# Shaping a minibinder against a DUF3347 domain-containing protein

The target was a DUF3347 domain-containing protein from Bacteroidota.

Target sequence: MKALLPLLCLSIFSLASCQSDESDNEATPSTYLKDSYSDDDIGQYMMLKDALVSNNLDVAKEAASMMQIHLDPEMAEDINHSLNVLISSPDMYVARKSFFLMTERYFEYLHHESPLDHEIYLQYCPMAFDNAGAMWLSEDKAILNPYFGDEMLTCGMTTEVLHSSGVSKE

Starting binder sequence: MELTVKEEFKQEFSYFQKNLDKTGDPEEAEKKFIDFLYMKFKDNKEEIAELLKERKEAGELKYFKV

Co-folded model of the target and the binder:
Amino acid sequence: MKALLPLLCLSIFSLASCQSDESDNEATPSTYLKDSYSDDDIGQYMMLKDALVSNNLDVAKEAASMMQIHLDPEMAEDINHSLNVLISSPDMYVARKSFFLMTERYFEYLHHESPLDHEIYLQYCPMAFDNAGAMWLSEDKAILNPYFGDEMLTCGMTTEVLHSSGVSKE
Amino acid sequence: MELTVKEEFKQEFSYFQKNLDKTGDPEEAEKKFIDFLYMKFKDNKEEIAELLKERKEAGELKYFKV
């Protein structure tokens, strides 16, 4: 009447383990951040972008704070508003949305306010934000999308090139 | 982590479809997405056209014309 214990201990419990040893080791830590960035608004923008590519919210917030230090508060009011939202963001979604809005204003700012001494690429993905599309700026021709992390890392193409005298279209 | 053109297409198409019910202008979004595919994969336009034709025949593209 009391022989139930040994049977209950043996069986089914081990089968519920859904740990898979398949190929999930390929997750990339924060490898898309560079060793150094210029100590100016462009360099901090690129650190911010690369942090979002890397799913690194803490570095994104730090870069946004540093970018603000380099911007003229009067001329960059809309940029700084979006940076404030990013610095306060609770998650990657809010950070990426604020980054997109900031980037739109920053692109216009660069056209009007500062001659560039190197090429900057305007890049675009049509599927960001529920297929509304979004753009970003990069110093690299290679596409590393800041809006999706690993799921859509290479979604994008260059649409414009900015260099020292203004906008070049190809 | 190199994907084939077909694998990249499948990944991007799946994401495009996933958000269609939230898309403000589905016809314009589909047009932009198809234009983007042809521009991004400009060296593989024939393969992209075949993949799009398969999606159209499966009823997964509403506005694309062959």
């Amino acid at each position: 009447m009391k022989a139930l214990l040994p049977l209950l201990c043996l069986s089914i419990f081990s089968l519920a383990s859904c740990q898979s040893d398949e190929s999930d080791n390929e997750a990339t830590p924060s490898t898309y951040l560079k060793d150094s960035y210029s100590d100016d608004d462009i360099g901090q923008y690129m650190m911010l972008k690369d942090a979002l590519v890397s799913n690194n919210l803490d570095v994104a917030k730090e870069a946004a704070s540093m970018m603000q230090i380099h911007l003229d508060p009067e001329m960059a009011e809309d940029i700084n508003h979006s940076l404030n939202v990013l610095i306060s963001s609770p998650d990657m979604y809010v950070a990426r949305k604020s980054f997109f809005l900031m980037t739109e204003r920053y692109f216009e700012y660069l056209h009007h306010e500062s001659p560039l001494d190197h090429e900057i690429y305007l890049q675009y993905c049509p599927m960001a934000f529920d297929n509304a599309g979004a753009m970003w700026l990069s110093e690299d021709k290679a596409i590393l999308n800041p809006y999706f992390g690993d799921e859509m890392l290479t979604c994008g193409m260059t649409t414009e090139v900015l260099h020292s005298s203004g906008v070049s279209k190809e | 982590m190199e994907l084939t053109v077909k694998e990249e297409f499948k990944q991007e198409f799946s994401y495009f479809q996933k958000n269609l019910d939230k898309t403000g202008d589905p016809e314009e979004a589909e047009k932009k997405f198809i234009d983007f595919l042809y521009m991004k994969f400009k060296d593989n336009k024939e393969e992209i056209a075949e993949l799009l034709k398969e999606r159209k025949e499966a009823g997964e593209l509403k506005y694309f014309k062959v």

All structures and binding effects described here were computed, and none was measured.

## The first helix and its neighbours

Step 1, Y15W+K22Y, was predicted to bind far more loosely than the starting design, which remained the running best. On the binder's first helix, Tyr15 had rested against the target's Met127 and Met152, and Lys22 against the target's Asp130. The variant could not be placed reliably. Bulkier rings may have crowded this face, but neither replacement was tested alone.

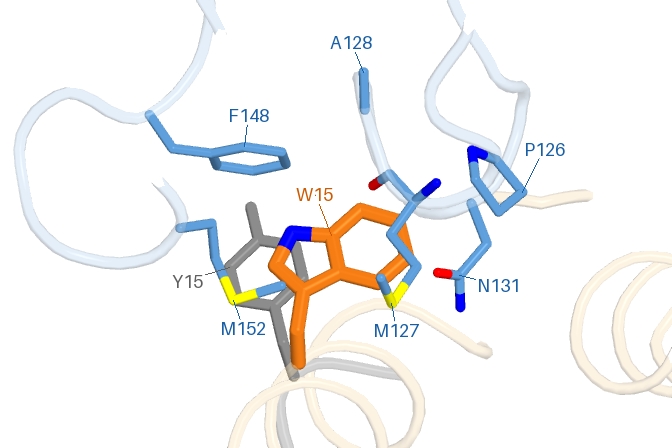
Y15W laid onto the earlier pose, with the old side chain in gray, the new one in orange and target residues, including Met127, Phe148 and Met152, in blue. Only one of the repeated predictions is pictured each time, with dashes for its possible hydrogen bonds; only those that persist from model to model count as bonds in the text.

Under Q11M+L20F, in step 2, predicted binding was far worse. The binder's Gln11 had made no steady contact, and its Leu20 had only grazed the target's Asn131. No dependable pose emerged for the variant, and such sparse starting contacts did not explain so large a loss.

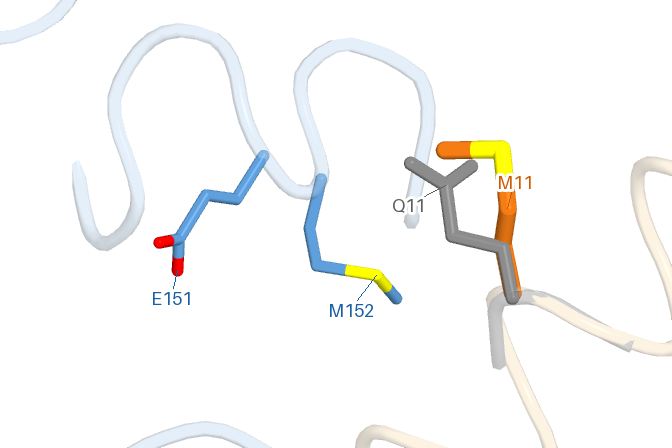
Q11M laid onto the earlier pose, beside target Glu151 and Met152.

Introducing T23I+F36L in step 3 left predicted binding about the same, and the pair was not kept. In the binder's loop, Ile23 traded threonine's hydrogen bond to target Asn131 for nonpolar contact with target Met127 and Met152. On the second helix, Leu36 met target Pro126, Gly156 and Met157, as phenylalanine had.

The pose also shifted. Binder Glu12 and Asn19 gained hydrogen bonds to target Thr154 and the Glu151 backbone, respectively, while binder Lys22 left target Asp130. Gains and losses may have cancelled.

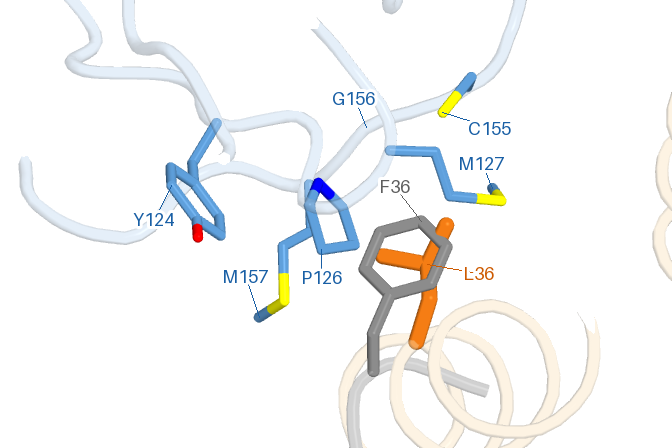
F36L among target residues including Pro126, Gly156 and Met157.

## The two helices around target Met127, Met152 and Gly156

Step 4, E12M+K40Y, was modelled as tighter and became the running best. The binder's Glu12 had only brushed target Met127 and Cys155, whereas Met12 settled against Met127. A flexible, nonpolar side chain plausibly suited this sulfur-rich patch better than a carboxylate, which is costly to strip of water. Binder Tyr40, like the lysine before it, only skimmed the target, so position 12 seemed the likelier contributor, though it was not isolated. Elsewhere, binder Tyr15 reached target Glu151, and binder Thr23 gained a hydrogen bond to the target's Asp130 backbone.

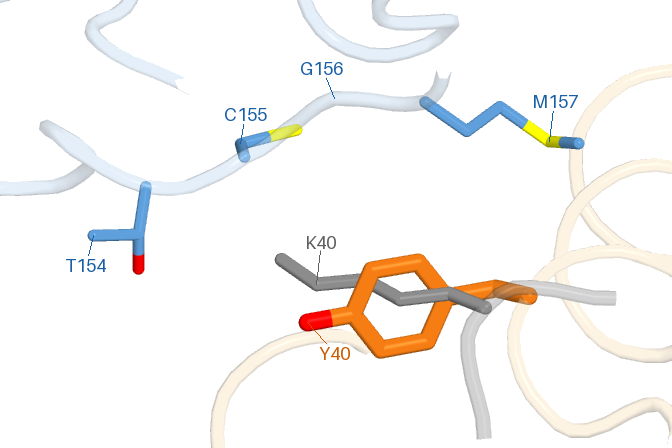
K40Y beside target Thr154, Cys155, Gly156 and Met157.

Under Y15I+Y40K, in step 5, predicted binding was better, giving a new running best that differed from the start by E12M+Y15I. Binder Ile15 kept tyrosine's contacts with target Phe148, Glu151 and Met152 but gave up Met127. The restored Lys40 now donated hydrogen bonds to the target backbone at Thr154 and Gly156, and binder Glu8 gained a hydrogen bond to Thr154. Since this same lysine had hardly engaged the target at the start, the new residues at 12 and 15 may have helped seat both helices.

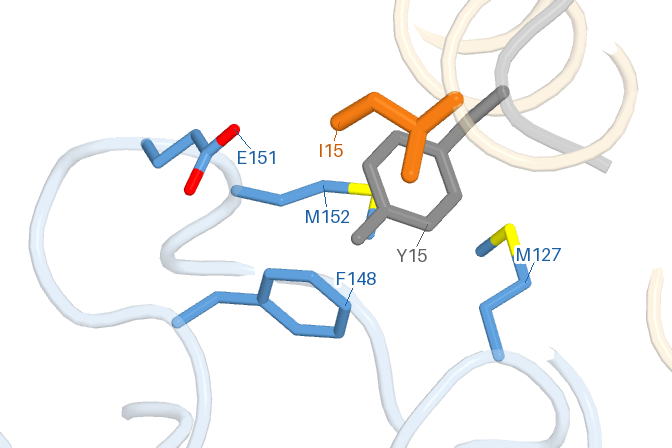
Y15I with target Met127, Phe148, Glu151 and Met152.

Introducing E2P+I15Y in step 6 lowered predicted binding. Binder position 2 had no lasting contact as either glutamate or proline. The returning Tyr15 regained target Met127 and kept Phe148 and Met152, but lost Glu151. This suggested that compact isoleucine fitted the site better than an aromatic ring, although an indirect effect of the proline could not be excluded.

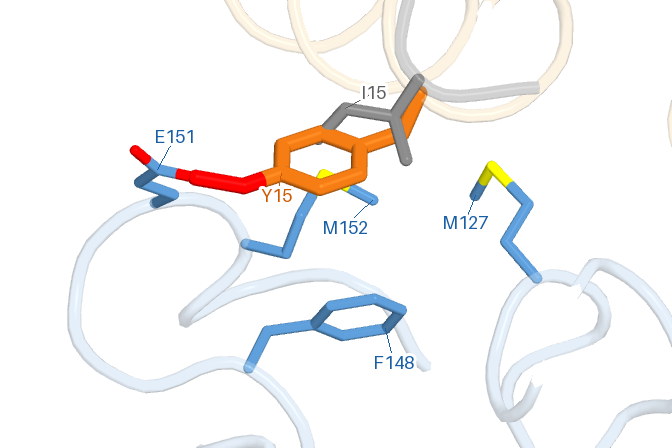
I15Y with target Met127, Phe148, Glu151 and Met152.

Step 7, F36M+K40Y, was computed to be far looser than the running best. Binder Phe36 had lain across target Pro126, Cys155, Gly156 and Met157, next to the backbone hydrogen bonds made by binder Lys40. The variant had no trustworthy pose. A flat ring suits a surface of proline and glycine, and losing it along with lysine's amino group may have unseated the second helix.

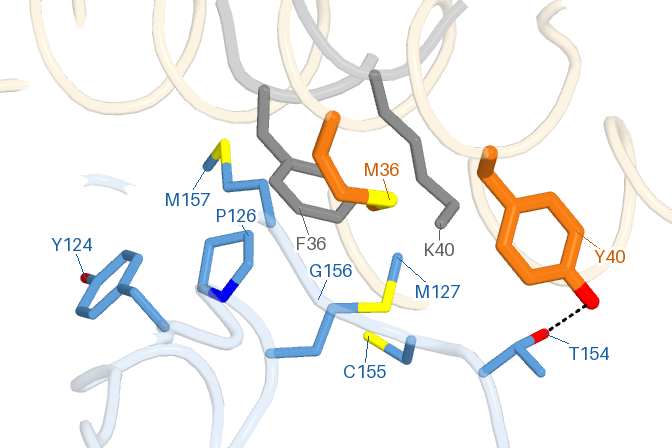
F36M+K40Y near target Pro126 and the stretch from Thr154 to Met157.

Under I15Y+F36Y, in step 8, predicted binding was far worse. Binder Tyr15 again exchanged target Glu151 for Met127, and this time binder Phe16 lost its contact with that methionine. Binder Tyr36 reached target Tyr124 and hydrogen-bonded to the Gly156 backbone, but left Cys155. The drop exceeded that in step 6, suggesting that a hydroxyl at position 36 carried a cost despite its new bond.

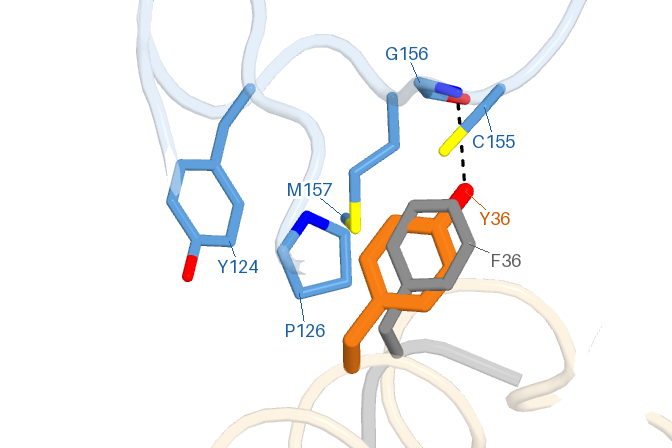
F36Y with target Tyr124, Pro126, Cys155, Gly156 and Met157.

## The target's Glu151 and Met152

Introducing M1A+Q11F in step 9 sharply lowered predicted binding. Binder Met1 had no regular partner, but in the running best Gln11 hydrogen-bonded to the target's Glu151 backbone and leaned on Met152. No reliable placement was found for the variant. Phenylalanine has no amide with which to make that bond, which made position 11 the more plausible cause.

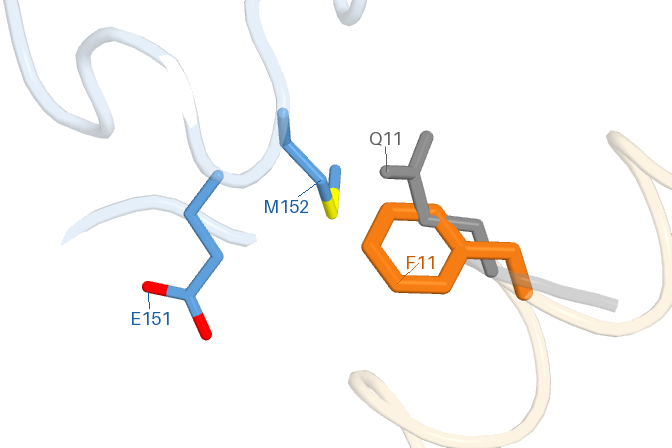
Q11F beside target Glu151 and Met152.

Step 10, Q11A+M12I, was expected to bind far more loosely than the running best. Binder Met12 had by now spanned target Met127, Met152 and Cys155. The variant's pose was too uncertain to read. Alanine removed the Gln11 amide, and the shorter, branched isoleucine may have lacked methionine's reach, so either replacement could have contributed.

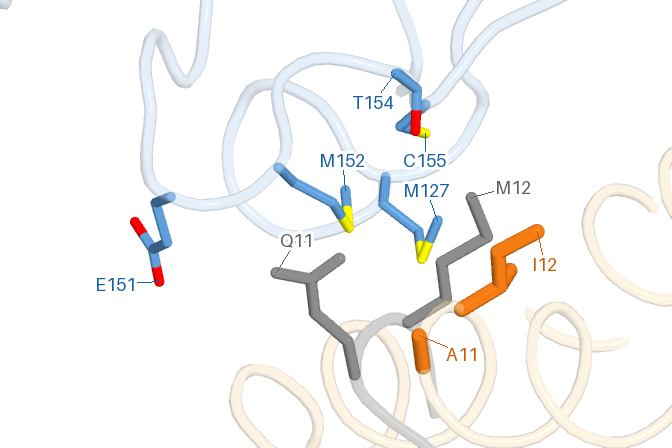
Q11A+M12I with target Met127, Glu151, Met152, Thr154 and Cys155.

Under Q11I+K40L, in step 11, computed binding was far worse. Binder Gln11 and Lys40 had both hydrogen-bonded to the target's backbone, one from each helix, and the variant found no convincing pose. Hydrocarbon side chains cannot satisfy exposed backbone groups, so the pair probably removed polar anchors on both sides of the hydrophobic patch.

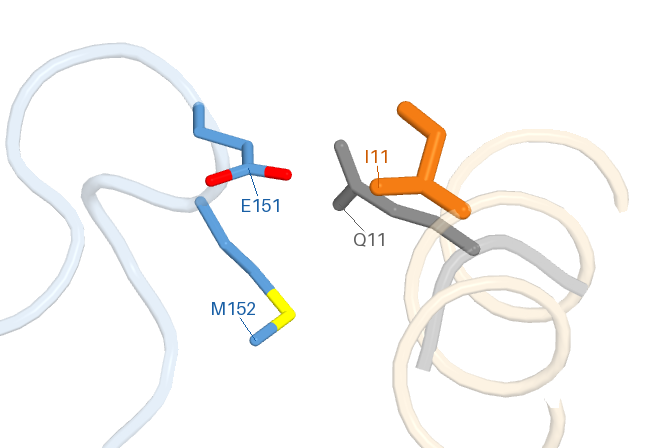
Q11I beside target Glu151 and Met152.

## The surface around target Pro126 and Cys155

Introducing N19V+F36Y in step 12 lowered predicted binding. Binder Val19 rested on target Asp130, which asparagine had scarcely reached. Binder Tyr36 again bonded to the target's Gly156 backbone and left Cys155. Binder Met12 also lost Cys155, and binder Glu8 lost its hydrogen bond to target Thr154. Making room for the hydroxyl may have disturbed the first helix, so the new bond had to be weighed against losses elsewhere.

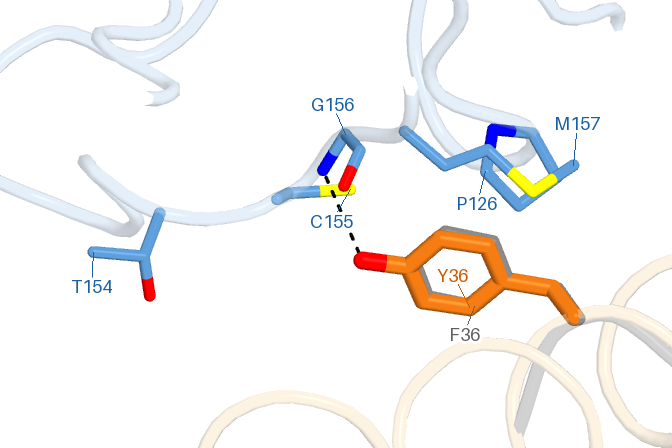
F36Y, with the old binder laid onto the new pose, near target Pro126, Cys155, Gly156 and Met157.

Step 13, N19K+F36W, was modelled as far looser than the running best. Binder Lys19 touched target Asp130 without forming a salt bridge, and binder Trp36 gained target Met127 at the expense of Met157. The binder's Gln11, Met12 and Thr23 lost their packing against target Met152, Cys155 and Asn131, respectively. Such scattered losses suggested that the larger ring propped the surfaces apart, though the lysine may have shared in the effect.

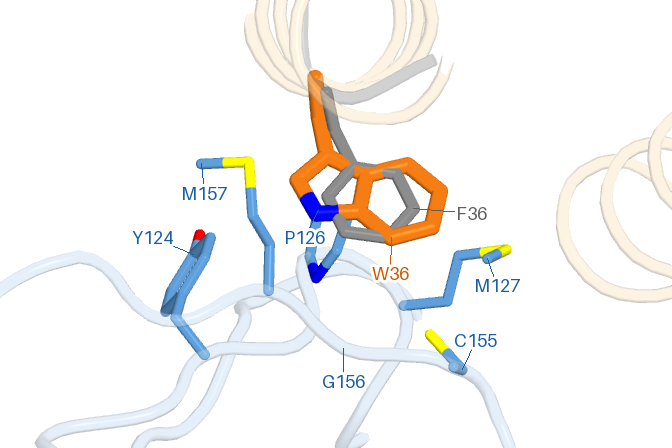
F36W among target residues including Pro126, Met127, Cys155 and Met157.

Under M12L+A29G, in step 14, predicted binding was far worse. Binder Leu12 kept target Met127 but missed Met152 and Cys155, while binder position 29 stayed at the fringe of target Asn131. Binder Glu8 lost its hydrogen bond, and Gln11 lost its hold on target Glu151 and Met152.

New contacts, from binder Ile15 to target Met127 and from binder Asn19 to target Asn131 and the Met127 backbone, did not compensate. Leucine may have lacked the necessary reach, and glycine may also have weakened the second helix.

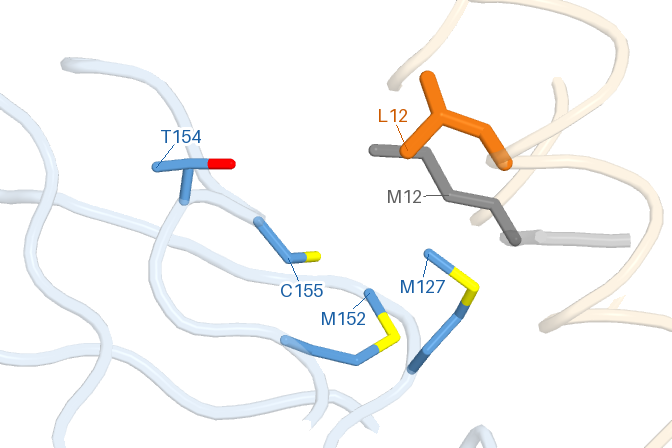
M12L with target Met127, Met152, Thr154 and Cys155.

Introducing Q11W+K40T in step 15 greatly lowered predicted binding. As in step 11, the binder gave up the side chains that bonded to the target backbone at Glu151, Thr154 and Gly156, and its placement became uncertain. Tryptophan and threonine can both donate hydrogen bonds, but probably lacked the shape and length to make these ones.

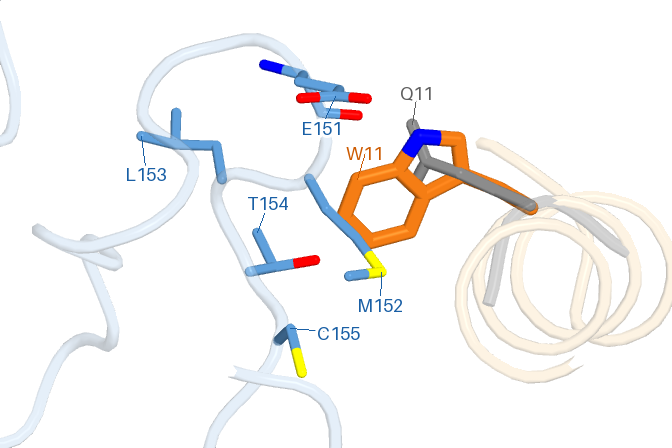
Q11W laid onto the earlier pose, beside the target stretch from Glu151 to Cys155.

## The face toward target Met127 and Asn131

Step 16, I15T+F16K, was predicted to be about level with the running best and was not carried forward. Binder Thr15 kept target Phe148 and Met152 but lost Glu151. Binder Lys16 stopped packing against target Asn131, yet retained the backbone hydrogen bond to it and still lay against Met127. Threonine's branched shape and lysine's hydrocarbon stem may have been adequate stand-ins.

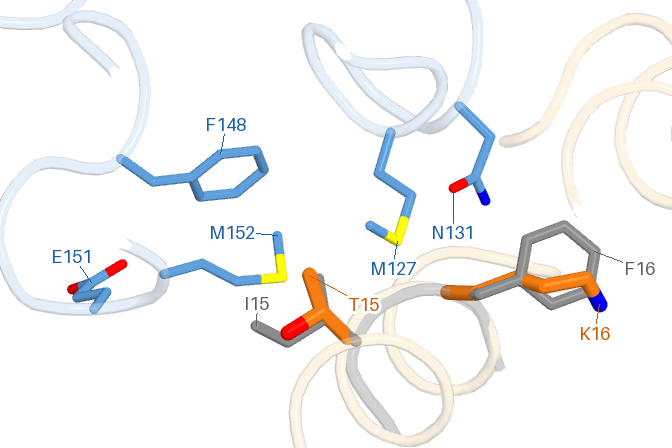
I15T+F16K with target Met127, Asn131, Phe148, Glu151 and Met152.

Under F16Y+K40P, in step 17, modelled binding was far worse. Binder Phe16 had engaged target Met127 and Asn131, but the variant gave no firm pose for comparison. Proline removed the hydrogen bonds of binder Lys40 and, lacking a backbone amide hydrogen, could have distorted the second helix. Any cost of the hydroxyl at position 16 could not be separated from this.

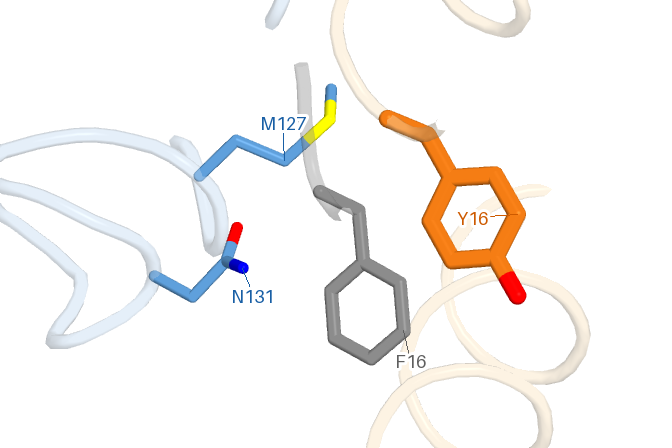
F16Y beside target Met127 and Asn131.

Introducing E8Q+F33I in step 18 left predicted binding essentially intact, and the running best stood. Binder Gln8 preserved the hydrogen bond to target Thr154, suggesting that it needed no negative charge. Binder Ile33 met target Met127 as phenylalanine had. A salt bridge appeared between binder Lys22 and target Asp130, with no clear net benefit.

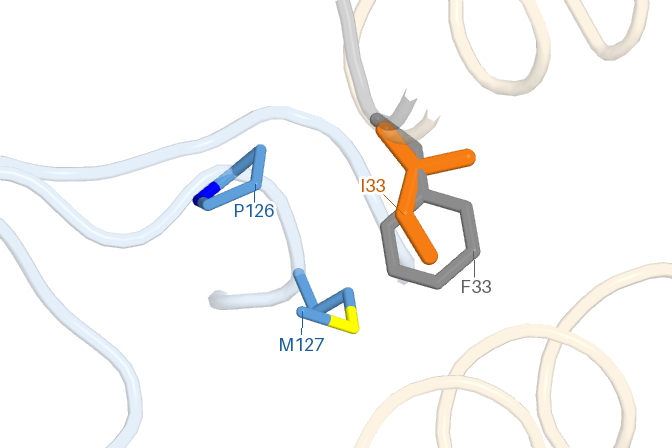
F33I beside target Pro126 and Met127.

Step 19, M1S+F33I, was predicted to be tighter and became the running best. Binder position 1 made no steady contact before or after, and Ile33 again took over the contact with target Met127. The contacts did not explain the gain, and since F33I had also been part of a neutral pair, neither replacement could be credited alone.

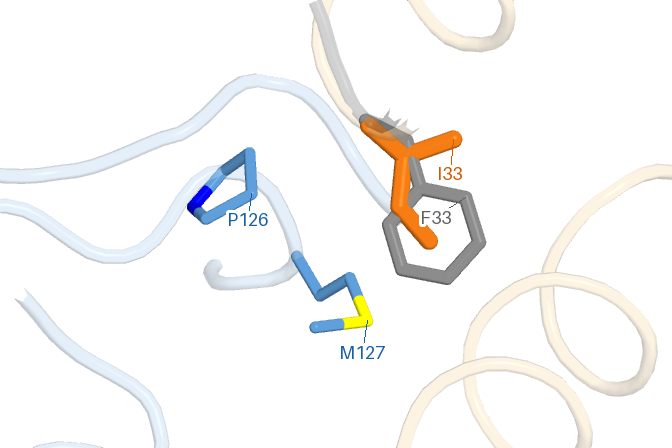
F33I with target Pro126 and Met127.

## The interface as a whole

The overall best design came from step 19 and carried M1S+E12M+Y15I+F33I. It was predicted to bind far better than the start, with a confidently modelled interface.

Final binder sequence: SELTVKEEFKQMFSIFQKNLDKTGDPEEAEKKIIDFLYMKFKDNKEEIAELLKERKEAGELKYFKV

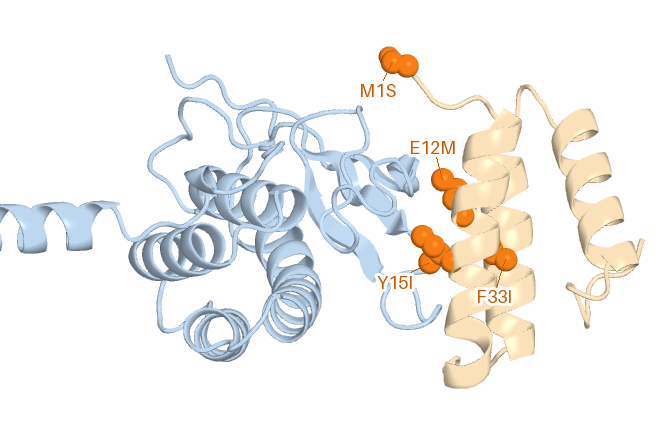
The whole final complex, with the target in pale blue, the binder in pale orange and side chains that differ from the start as orange spheres.

The predictions favored a closely fitted hydrophobic centre over the target's Met127, Met152 and Cys155, although paired replacements left each preference an inference. On the binder, this meant long, unbranched methionine at 12, a compact branched residue at 15 and phenylalanine at 36, with Met39 alongside on target Met157. Leucine at 36 was tolerated once, in a shifted pose. Positions 16 and 33 seemed to need hydrocarbon against target Met127, but not necessarily a ring.

Around that centre, the predictions favored polar side chains that reached the target's backbone: binder Gln11 to Glu151, and binder Lys40 to Thr154 and Gly156. Binder Glu8, Thr23 and Lys32 added hydrogen bonds, and position 8 also accepted glutamine. The changes to avoid, on this computed evidence, were replacing Gln11, branching at 12, aromatic bulk at 15, tyrosine or tryptophan at 36, and giving up Lys40 once it had engaged the target. Glycine and proline in the second helix also warranted caution.